Researcher: How does a nanobody hold a surface where greasy side chains sit beside arginines and exposed backbone? The target is polyhydroxyalkanoic acid synthase.

Target sequence: MSSIDIRHDHSRTPAQARAAIEDAARKLTDRYGIASHWEGDTLRIARAGVDGAINLLPQQVQVTAELGFLLSAMQPMVESEIRRLLAEKLA

Starting nanobody: EVQLVESGGGLVQAGGSLRLSCAASGSISRADTMGWYRQAPGKQRVVVASILLEDLTGYSNSVKGRFTISRDNAKNTVYLQMNSLKPEDTAVYYCWLLDLGNNPYWGQGTQVTVSS

Structure prediction before any mutation:
Amino acid sequence: MSSIDIRHDHSRTPAQARAAIEDAARKLTDRYGIASHWEGDTLRIARAGVDGAINLLPQQVQVTAELGFLLSAMQPMVESEIRRLLAEKLA
Amino acid sequence: EVQLVESGGGLVQAGGSLRLSCAASGSISRADTMGWYRQAPGKQRVVVASILLEDLTGYSNSVKGRFTISRDNAKNTVYLQMNSLKPEDTAVYYCWLLDLGNNPYWGQGTQVTVSS
């Protein structure tokens, strides 16, 4: 089992952070076929082989993900993409 | 429905190279994830390499820098270039595909044997 837990601090308002995450989610859907839906302050994320969440916290966003067996070798690439996307959207 | 056929396995001396191929037929999307896992006798399966969209690749630490996965979407074929082979790379190598519906497929495997 391969798991990811990344936290990214920011100085955006909660509304700004949520809007940035929604924009990122649309791009992930377009490129990777990722489905998402909100449950309160948590955006649930899924595609084949990945189950994840983006939690909106005060002045921080936490991204968690579980990678299935077949995608386990992609964990470093996925972590790198998440960190890059968070830095881009929440700079 | 997806069928996968591996080829390219064989016996090779340590330090040598092999290139594995996996031809996929049926309903294939470039957004499907493909890759290789291997299983040596008495060992658990280990994912060796994965690829998405021709350029998003992942490797296990044991093969990083020595193996390269690539994908030709026009031919629905994934390749594994294996360089600097070691005896511990000896295993049956299986090509796999995970479709967008989360359905896994794999072939019958191809034996790779690395002699010292």
């Amino acid at each position: 089992m391969s798991s990811i837990d990344i936290r990214h601090d920011h100085s955006r308002t909660p509304a700004q952070a949520r809007a940035a995450i929604e924009d990122a989610a649309r791009k992930l859907t377009d490129r990777y076929g990722i489905a998402s839906h909100w449950e309160g302050d948590t955006l649930r994320i899924a595609r084949a082989g990945v189950d994840g969440a983006i939690n909106l916290l005060p002045q921080q966003v936490q991204v968690t993900a579980e990678l299935g067996f077949l995608l386990s070798a992609m964990q470093p690439m996925v972590e790198s993409e998440i960190r890059r996307l968070l830095a881009e959207k929440l700079a | 429905e997806v069928q996968l056929v591996e080829s390219g396995g064989g016996l090779v001396q340590a330090g040598g190279s092999l290139r594995l191929s996996c031809a996929a037929s049926g309903s294939i999307s470039r957004a499907d994830t493909m890759g290789w896992y291997r299983q040596a006798p008495g060992k658990q399966r280990v994912v060796v390499a994965s690829i998405l969209l021709e350029d998003l690749t992942g490797y296990s630490n044991s093969v990083k820098g020595r193996f390269t996965i690539s994908r030709d979407n026009a031919k629905n074929t994934v390749y594994l270039q294996m360089n600097s082979l070691k005896p511990e790379d000896t295993a049956v190598y299986y090509c796999w595909l995970l479709d967008l519906g989360n359905n896994p497929y794999w072939g019958q495997g191809t034996q790779v044997t690395v002699s010292s």

Modeller: The structures and binding changes here are all computed, with none measured in a lab. Numbering is sequential along each chain, without an antibody scheme. The target offers helical F69, L70, L71, M74 and M77, helical R31 and Y32, and strand residue R47 leading into A48 and G49. The nanobody meets them with all three CDR loops and some framework. Mutations are always the binder's, and the parent is the best design so far.

Researcher: If we introduce L53A+G58L+Y59S+L98S, should we expect improvement?

Modeller: No, expect a steep decline, with no reliable pose. In the parent, CDR2's L53 lies against target R31 and Y32, and CDR3's L98 against A48 and L70. Shrinking both probably sacrifices nonpolar contact, though the other mutations may contribute.

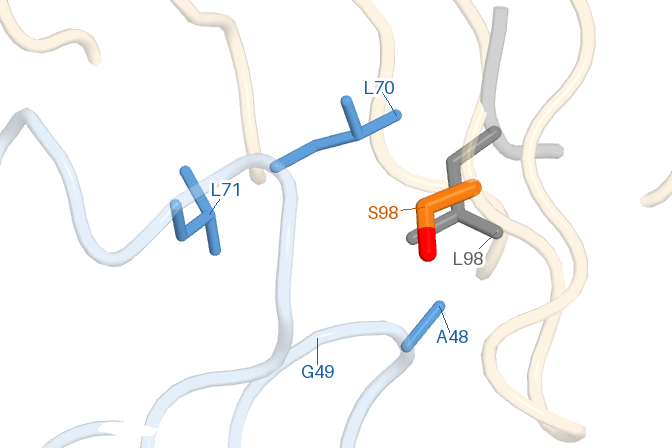
L98S near target A48 and L70, with old side chains gray, new ones orange and target residues blue. Dashes in these pictures mark polar contacts in a single prediction; some don't hold up in repeat predictions, and the text doesn't count them.

Researcher: Is T33D+G58K+L100M+N102S a stronger binder than the parent?

Modeller: No, it is predicted to be far weaker and has no dependable pose. CDR1's T33 hydrogen-bonds to target R47 but also touches L71, an awkward neighbour for aspartate's charge. That is only one possible cause.

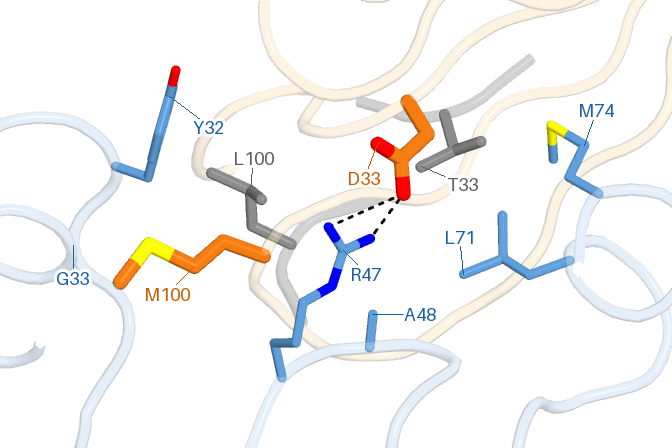
T33D and L100M near target R47, A48 and L71.

Researcher: Would A31I+L56F+N102S tighten or loosen the grip?

Modeller: Tighten it, by prediction, so this becomes the parent. Binder L56 touches target Y32 and M77, whereas the broader phenylalanine spans M74, M77, V78 and E81. Binder I31 gains a backbone hydrogen bond to target R47, while S102 gives up asparagine's bond to G49. Greater nonpolar coverage plausibly helps, but no mutation is isolated.

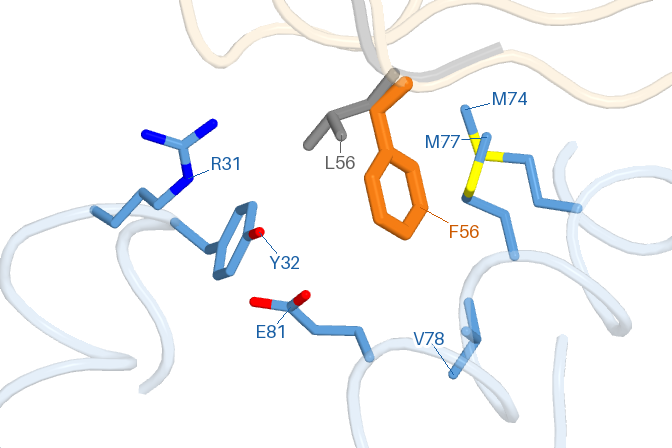
L56F near target M74, M77, V78 and E81.

Researcher: Does I31F+F56D+D99W bind more tightly or more loosely?

Modeller: More loosely, in the model. Binder D56 forms a salt bridge with target R31 but abandons M74 and V78. That pairing and F31's wider contacts apparently cannot repay the lost hydrophobic cover.

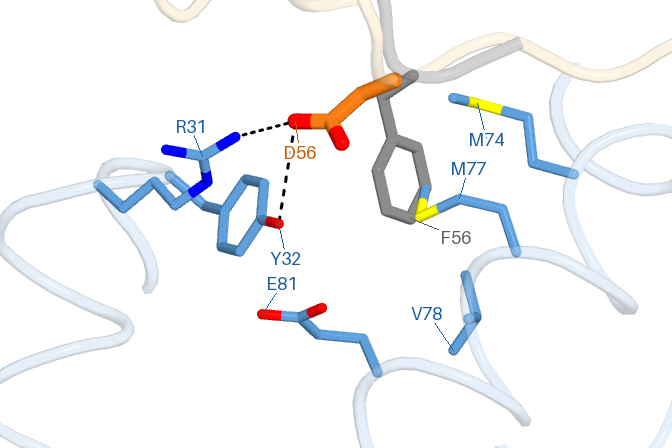
F56D near target R31, M74 and V78.

Researcher: Should we expect L52V+L53M to improve things?

Modeller: No, expect a large decline. Binder residue 52 shifts from target Y32 to M74, and 53 loses R31. Binder I31's bond to R47 also goes, suggesting that even conservative CDR2 substitutions can unsettle the wider interface.

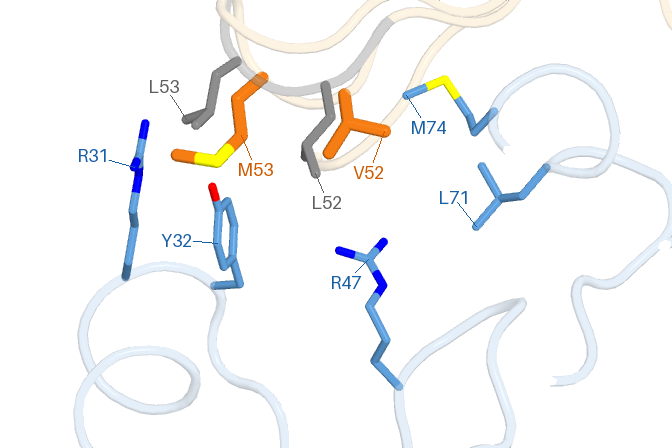
L52V and L53M near target R31, Y32 and M74.

Researcher: Is S50V+L53Y+S102N stronger than the parent?

Modeller: No, much weaker by prediction, without a credible pose. The small binder S50 sits against target M74, where branched valine might crowd the helix, but the mutations' effects cannot be separated.

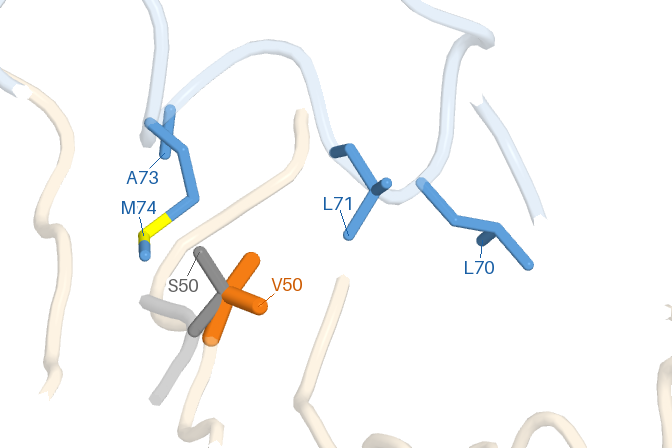
S50V near target L70 and M74.

Researcher: Would T33K+L100R+S102N tighten or loosen the hold?

Modeller: Loosen it greatly, the model predicts, leaving the pose uncertain. Binder T33 and L100 both neighbour target R47, so two positive charges there may be repelled.

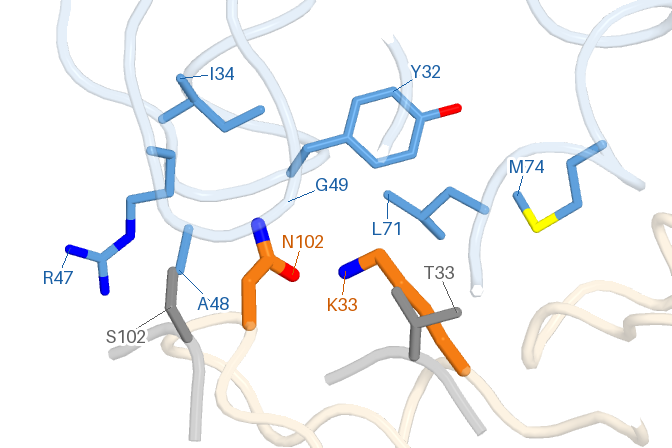
T33K and S102N near target R47, A48 and G49.

Researcher: Does I31D+S102N bind more tightly or more loosely?

Modeller: More loosely, as computed. Binder D31 keeps the backbone bond to target R47, and N102 recovers its bond to G49's backbone. The contacts do not explain the decline.

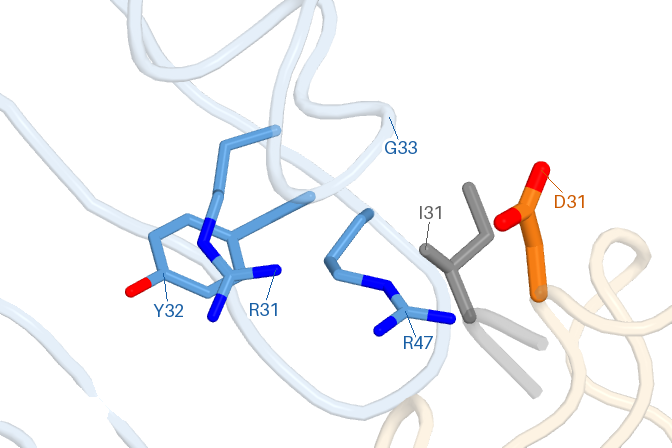
I31D near target Y32 and R47.

Researcher: With L98F+S102A+N103G, should we expect improvement?

Modeller: No, expect a decline. Binder F98 extends from target A48 to R47, L70 and L71, but I31 and T33 lose their hydrogen bonds to R47. The bulkier ring may displace CDR1.

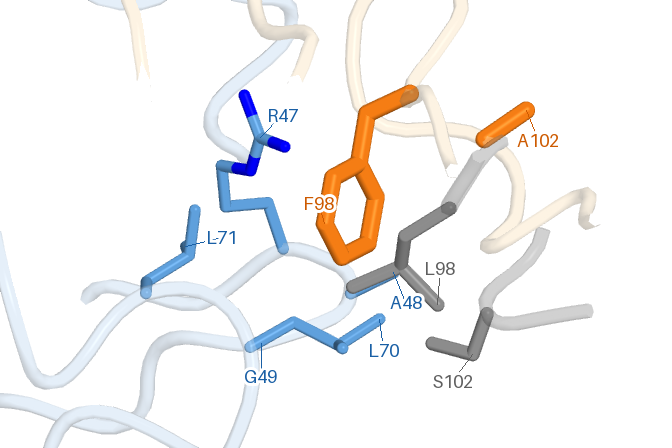
L98F and S102A near target R47, A48 and L70.

Researcher: Is S50N+G58S a stronger binder?

Modeller: No, it is predicted to be far weaker, with no trustworthy pose. Binder S50 and G58 both lie by target M74, and enlarging them may leave too little room for that helix.

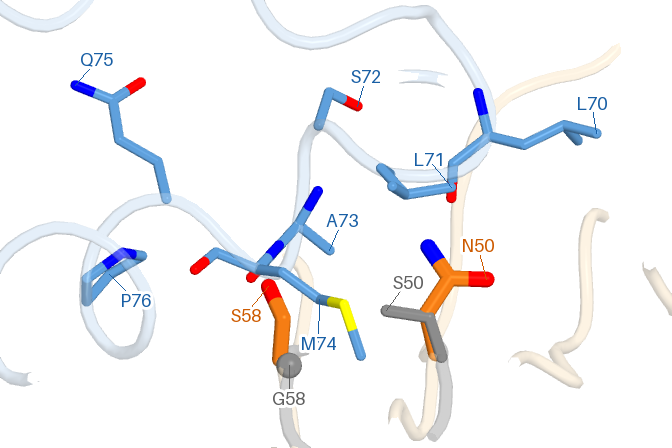
S50N and G58S laid onto the parent's pose, near target A73 and M74.

Researcher: Would I31D+W96Y tighten or loosen the grip?

Modeller: Loosen it, we should expect. In CDR3, Y96 keeps tryptophan's contact with target L70 and adds a hydrogen bond to its backbone. Both variants carrying I31D decline, which casts suspicion on aspartate without proving it responsible.

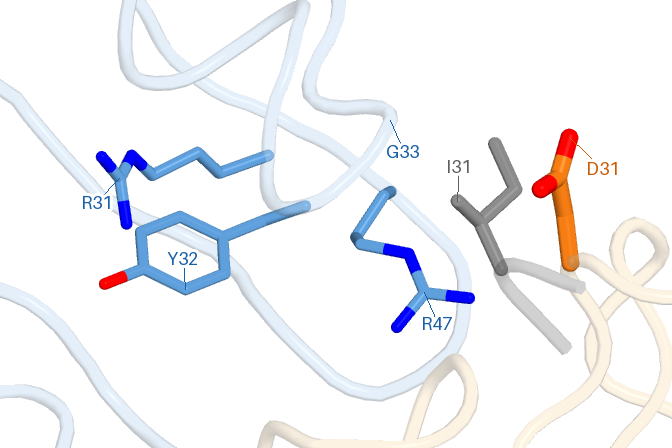
I31D near target R31, Y32 and R47.

Researcher: Does I31L+T33I+M34L+D99N bind more tightly or more loosely?

Modeller: More tightly, by prediction, making it the new parent. Binder L31 adds contact with target Y32 and keeps the backbone bond to R47. Binder I33 trades threonine's hydrogen bond for packing against R47, still touching L71, and L100 settles against R47 too. Arginine's hydrocarbon stem may suit these nonpolar partners. Binder L34 and N99 make little or no contact, though indirect effects are possible.

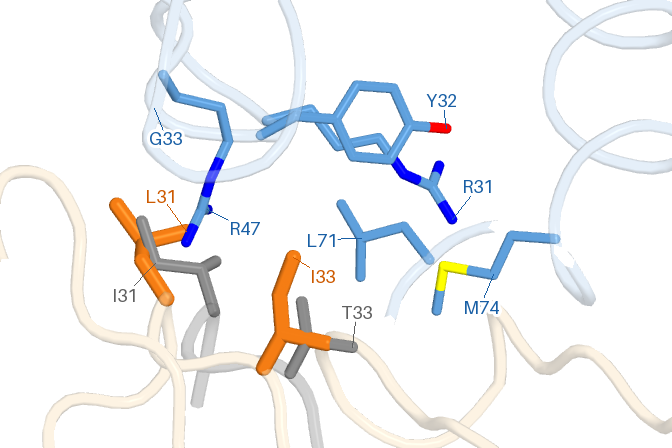
I31L and T33I near target Y32, R47 and L71.

Researcher: If we introduce L52A+F56L+Y59E, should the binder improve?

Modeller: No, expect a decline. Binder A52 loses target Y32, and L56 gives up M74, V78 and E81. The smaller side chains seem to leave this patch underfilled.

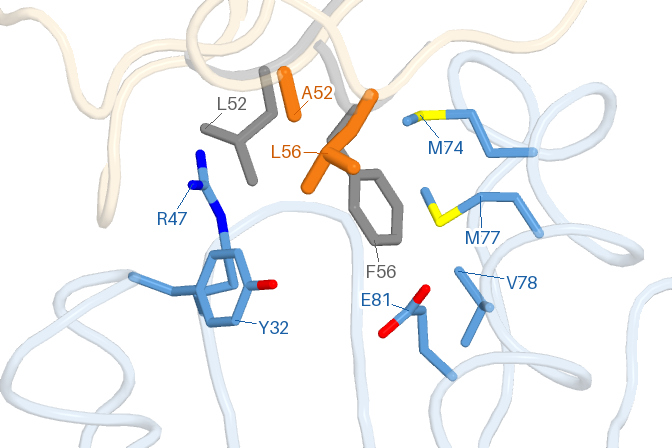
F56L and L52A near target Y32, M74 and V78.

Researcher: Is I51L+L53I+D55N+L98F stronger than the parent?

Modeller: No, weaker in the model. Binder N55 loses aspartate's salt bridge to target R31, and I53 only grazes R31 and Y32. F98 adds G49 and L70, evidently too little to compensate.

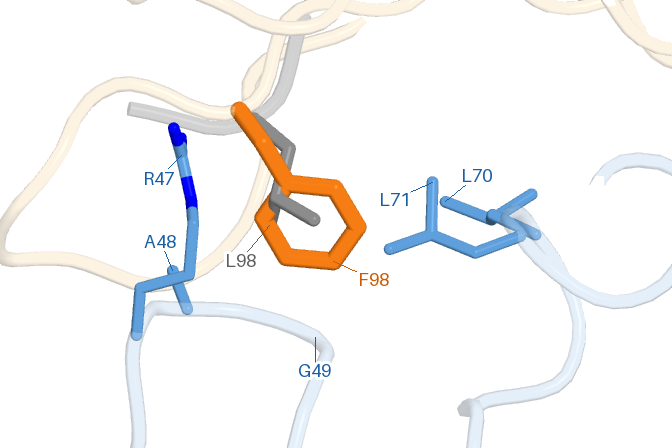
L98F near target A48, G49 and L70.

Researcher: Would F56R+W96L+L98V tighten or loosen the hold?

Modeller: Loosen it sharply, by prediction, with no convincing pose. Arginine puts charge where binder F56 covers the target's methionines, while the smaller residues at 96 and 98 probably cover less of L70 and L71.

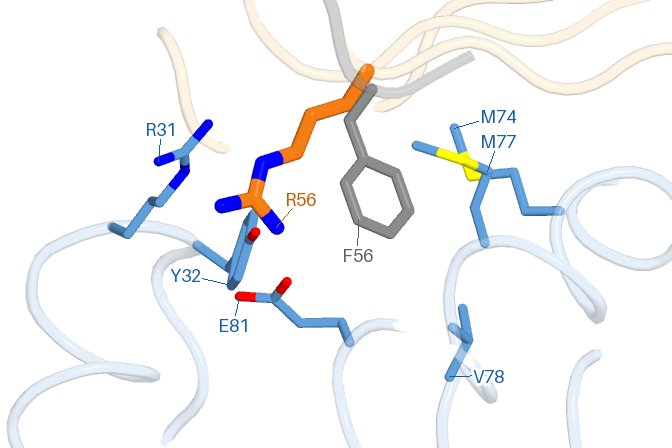
F56R laid onto the parent's pose, near target M74, M77 and V78.

Researcher: Does L53Y+P104L bind more tightly or more loosely?

Modeller: More tightly, as computed, and it becomes the parent. Binder Y53 gives up target Y32 but stays against R31 and hydrogen-bonds to its backbone. CDR3's L104 touches target L70, as proline does. Either could help, and since L53Y also appears in a much poorer variant, context seems to matter.

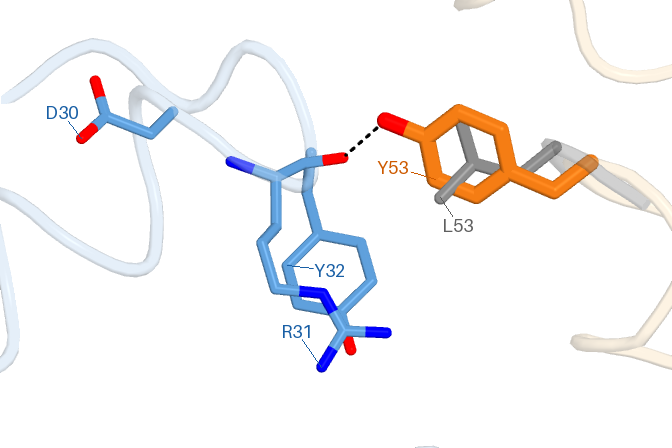
L53Y near target R31 and Y32.

Researcher: Should we expect L31F+L98M+L104I to improve it?

Modeller: No, expect a decline. Binder F31 adds target G33, M98 reaches beyond A48 to G49, L70 and L71, and I104 keeps L70. These wider contacts leave the result unexplained.

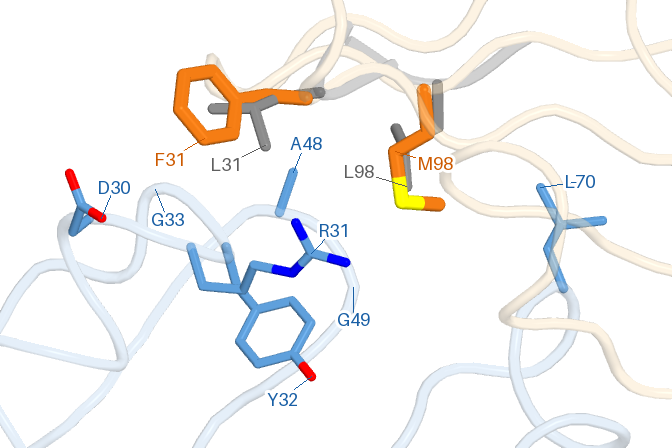
L31F and L98M near target G33, A48 and L70.

Researcher: Is L31K+F56Y+L98M+S102D a stronger binder?

Modeller: No, it is predicted to be far weaker. Binder K31, Y56 and D102 gain hydrogen bonds to target D30, R31 and A48 respectively, and M98 again spreads out. But Y56 leaves Y32, M74 and V78, and K31 leaves Y32. Polar bonds seem a poor exchange for that packing.

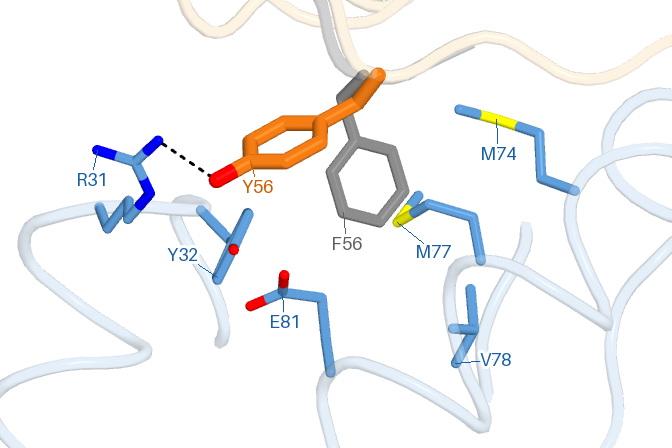
F56Y near target R31, M74 and V78.

Researcher: Which design comes out best, and what does this target want?

Modeller: The best carries A31L+T33I+M34L+L53Y+L56F+D99N+N102S+P104L. It has a confidently modelled interface and is predicted to bind far better than the start.

Final nanobody: EVQLVESGGGLVQAGGSLRLSCAASGSISRLDILGWYRQAPGKQRVVVASILYEDFTGYSNSVKGRFTISRDNAKNTVYLQMNSLKPEDTAVYYCWLLNLGSNLYWGQGTQVTVSS

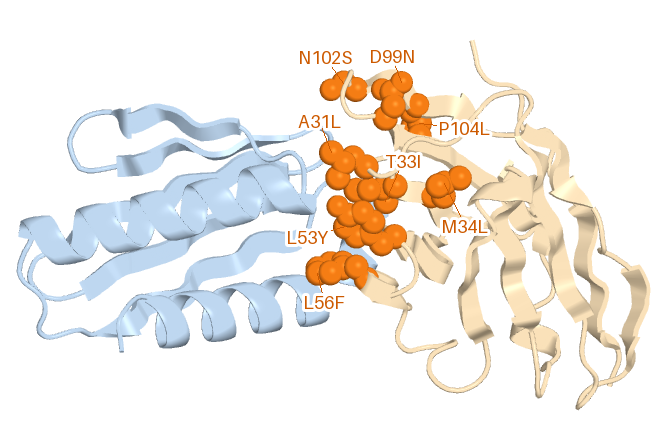
The final complex, with the target pale blue, the binder pale orange and side chains changed from the start as orange spheres.

Modeller: The predictions favor a largely hydrophobic binder face. In CDR1, they favor aliphatic residues at 31 and 33 against target Y32, R47 and L71, keeping the backbone bond from 31 to R47. In CDR2, they favor phenylalanine at 56 over target M74, M77 and V78, leucine at 52 against Y32, tyrosine at 53 against R31, and small residues at 50 and 58. Framework V47 covers target F69 and L70, binder W96 and L104 also meet L70, and leucines at 98 and 100 meet A48 and R47.

They disfavor charge at binder 31, 33 or 56, shrinking 52 or 56, and replacing L98. Added hydrogen bonds or contacts do not ensure a predicted gain. Since every variant combines mutations, each preference for a single position remains an inference.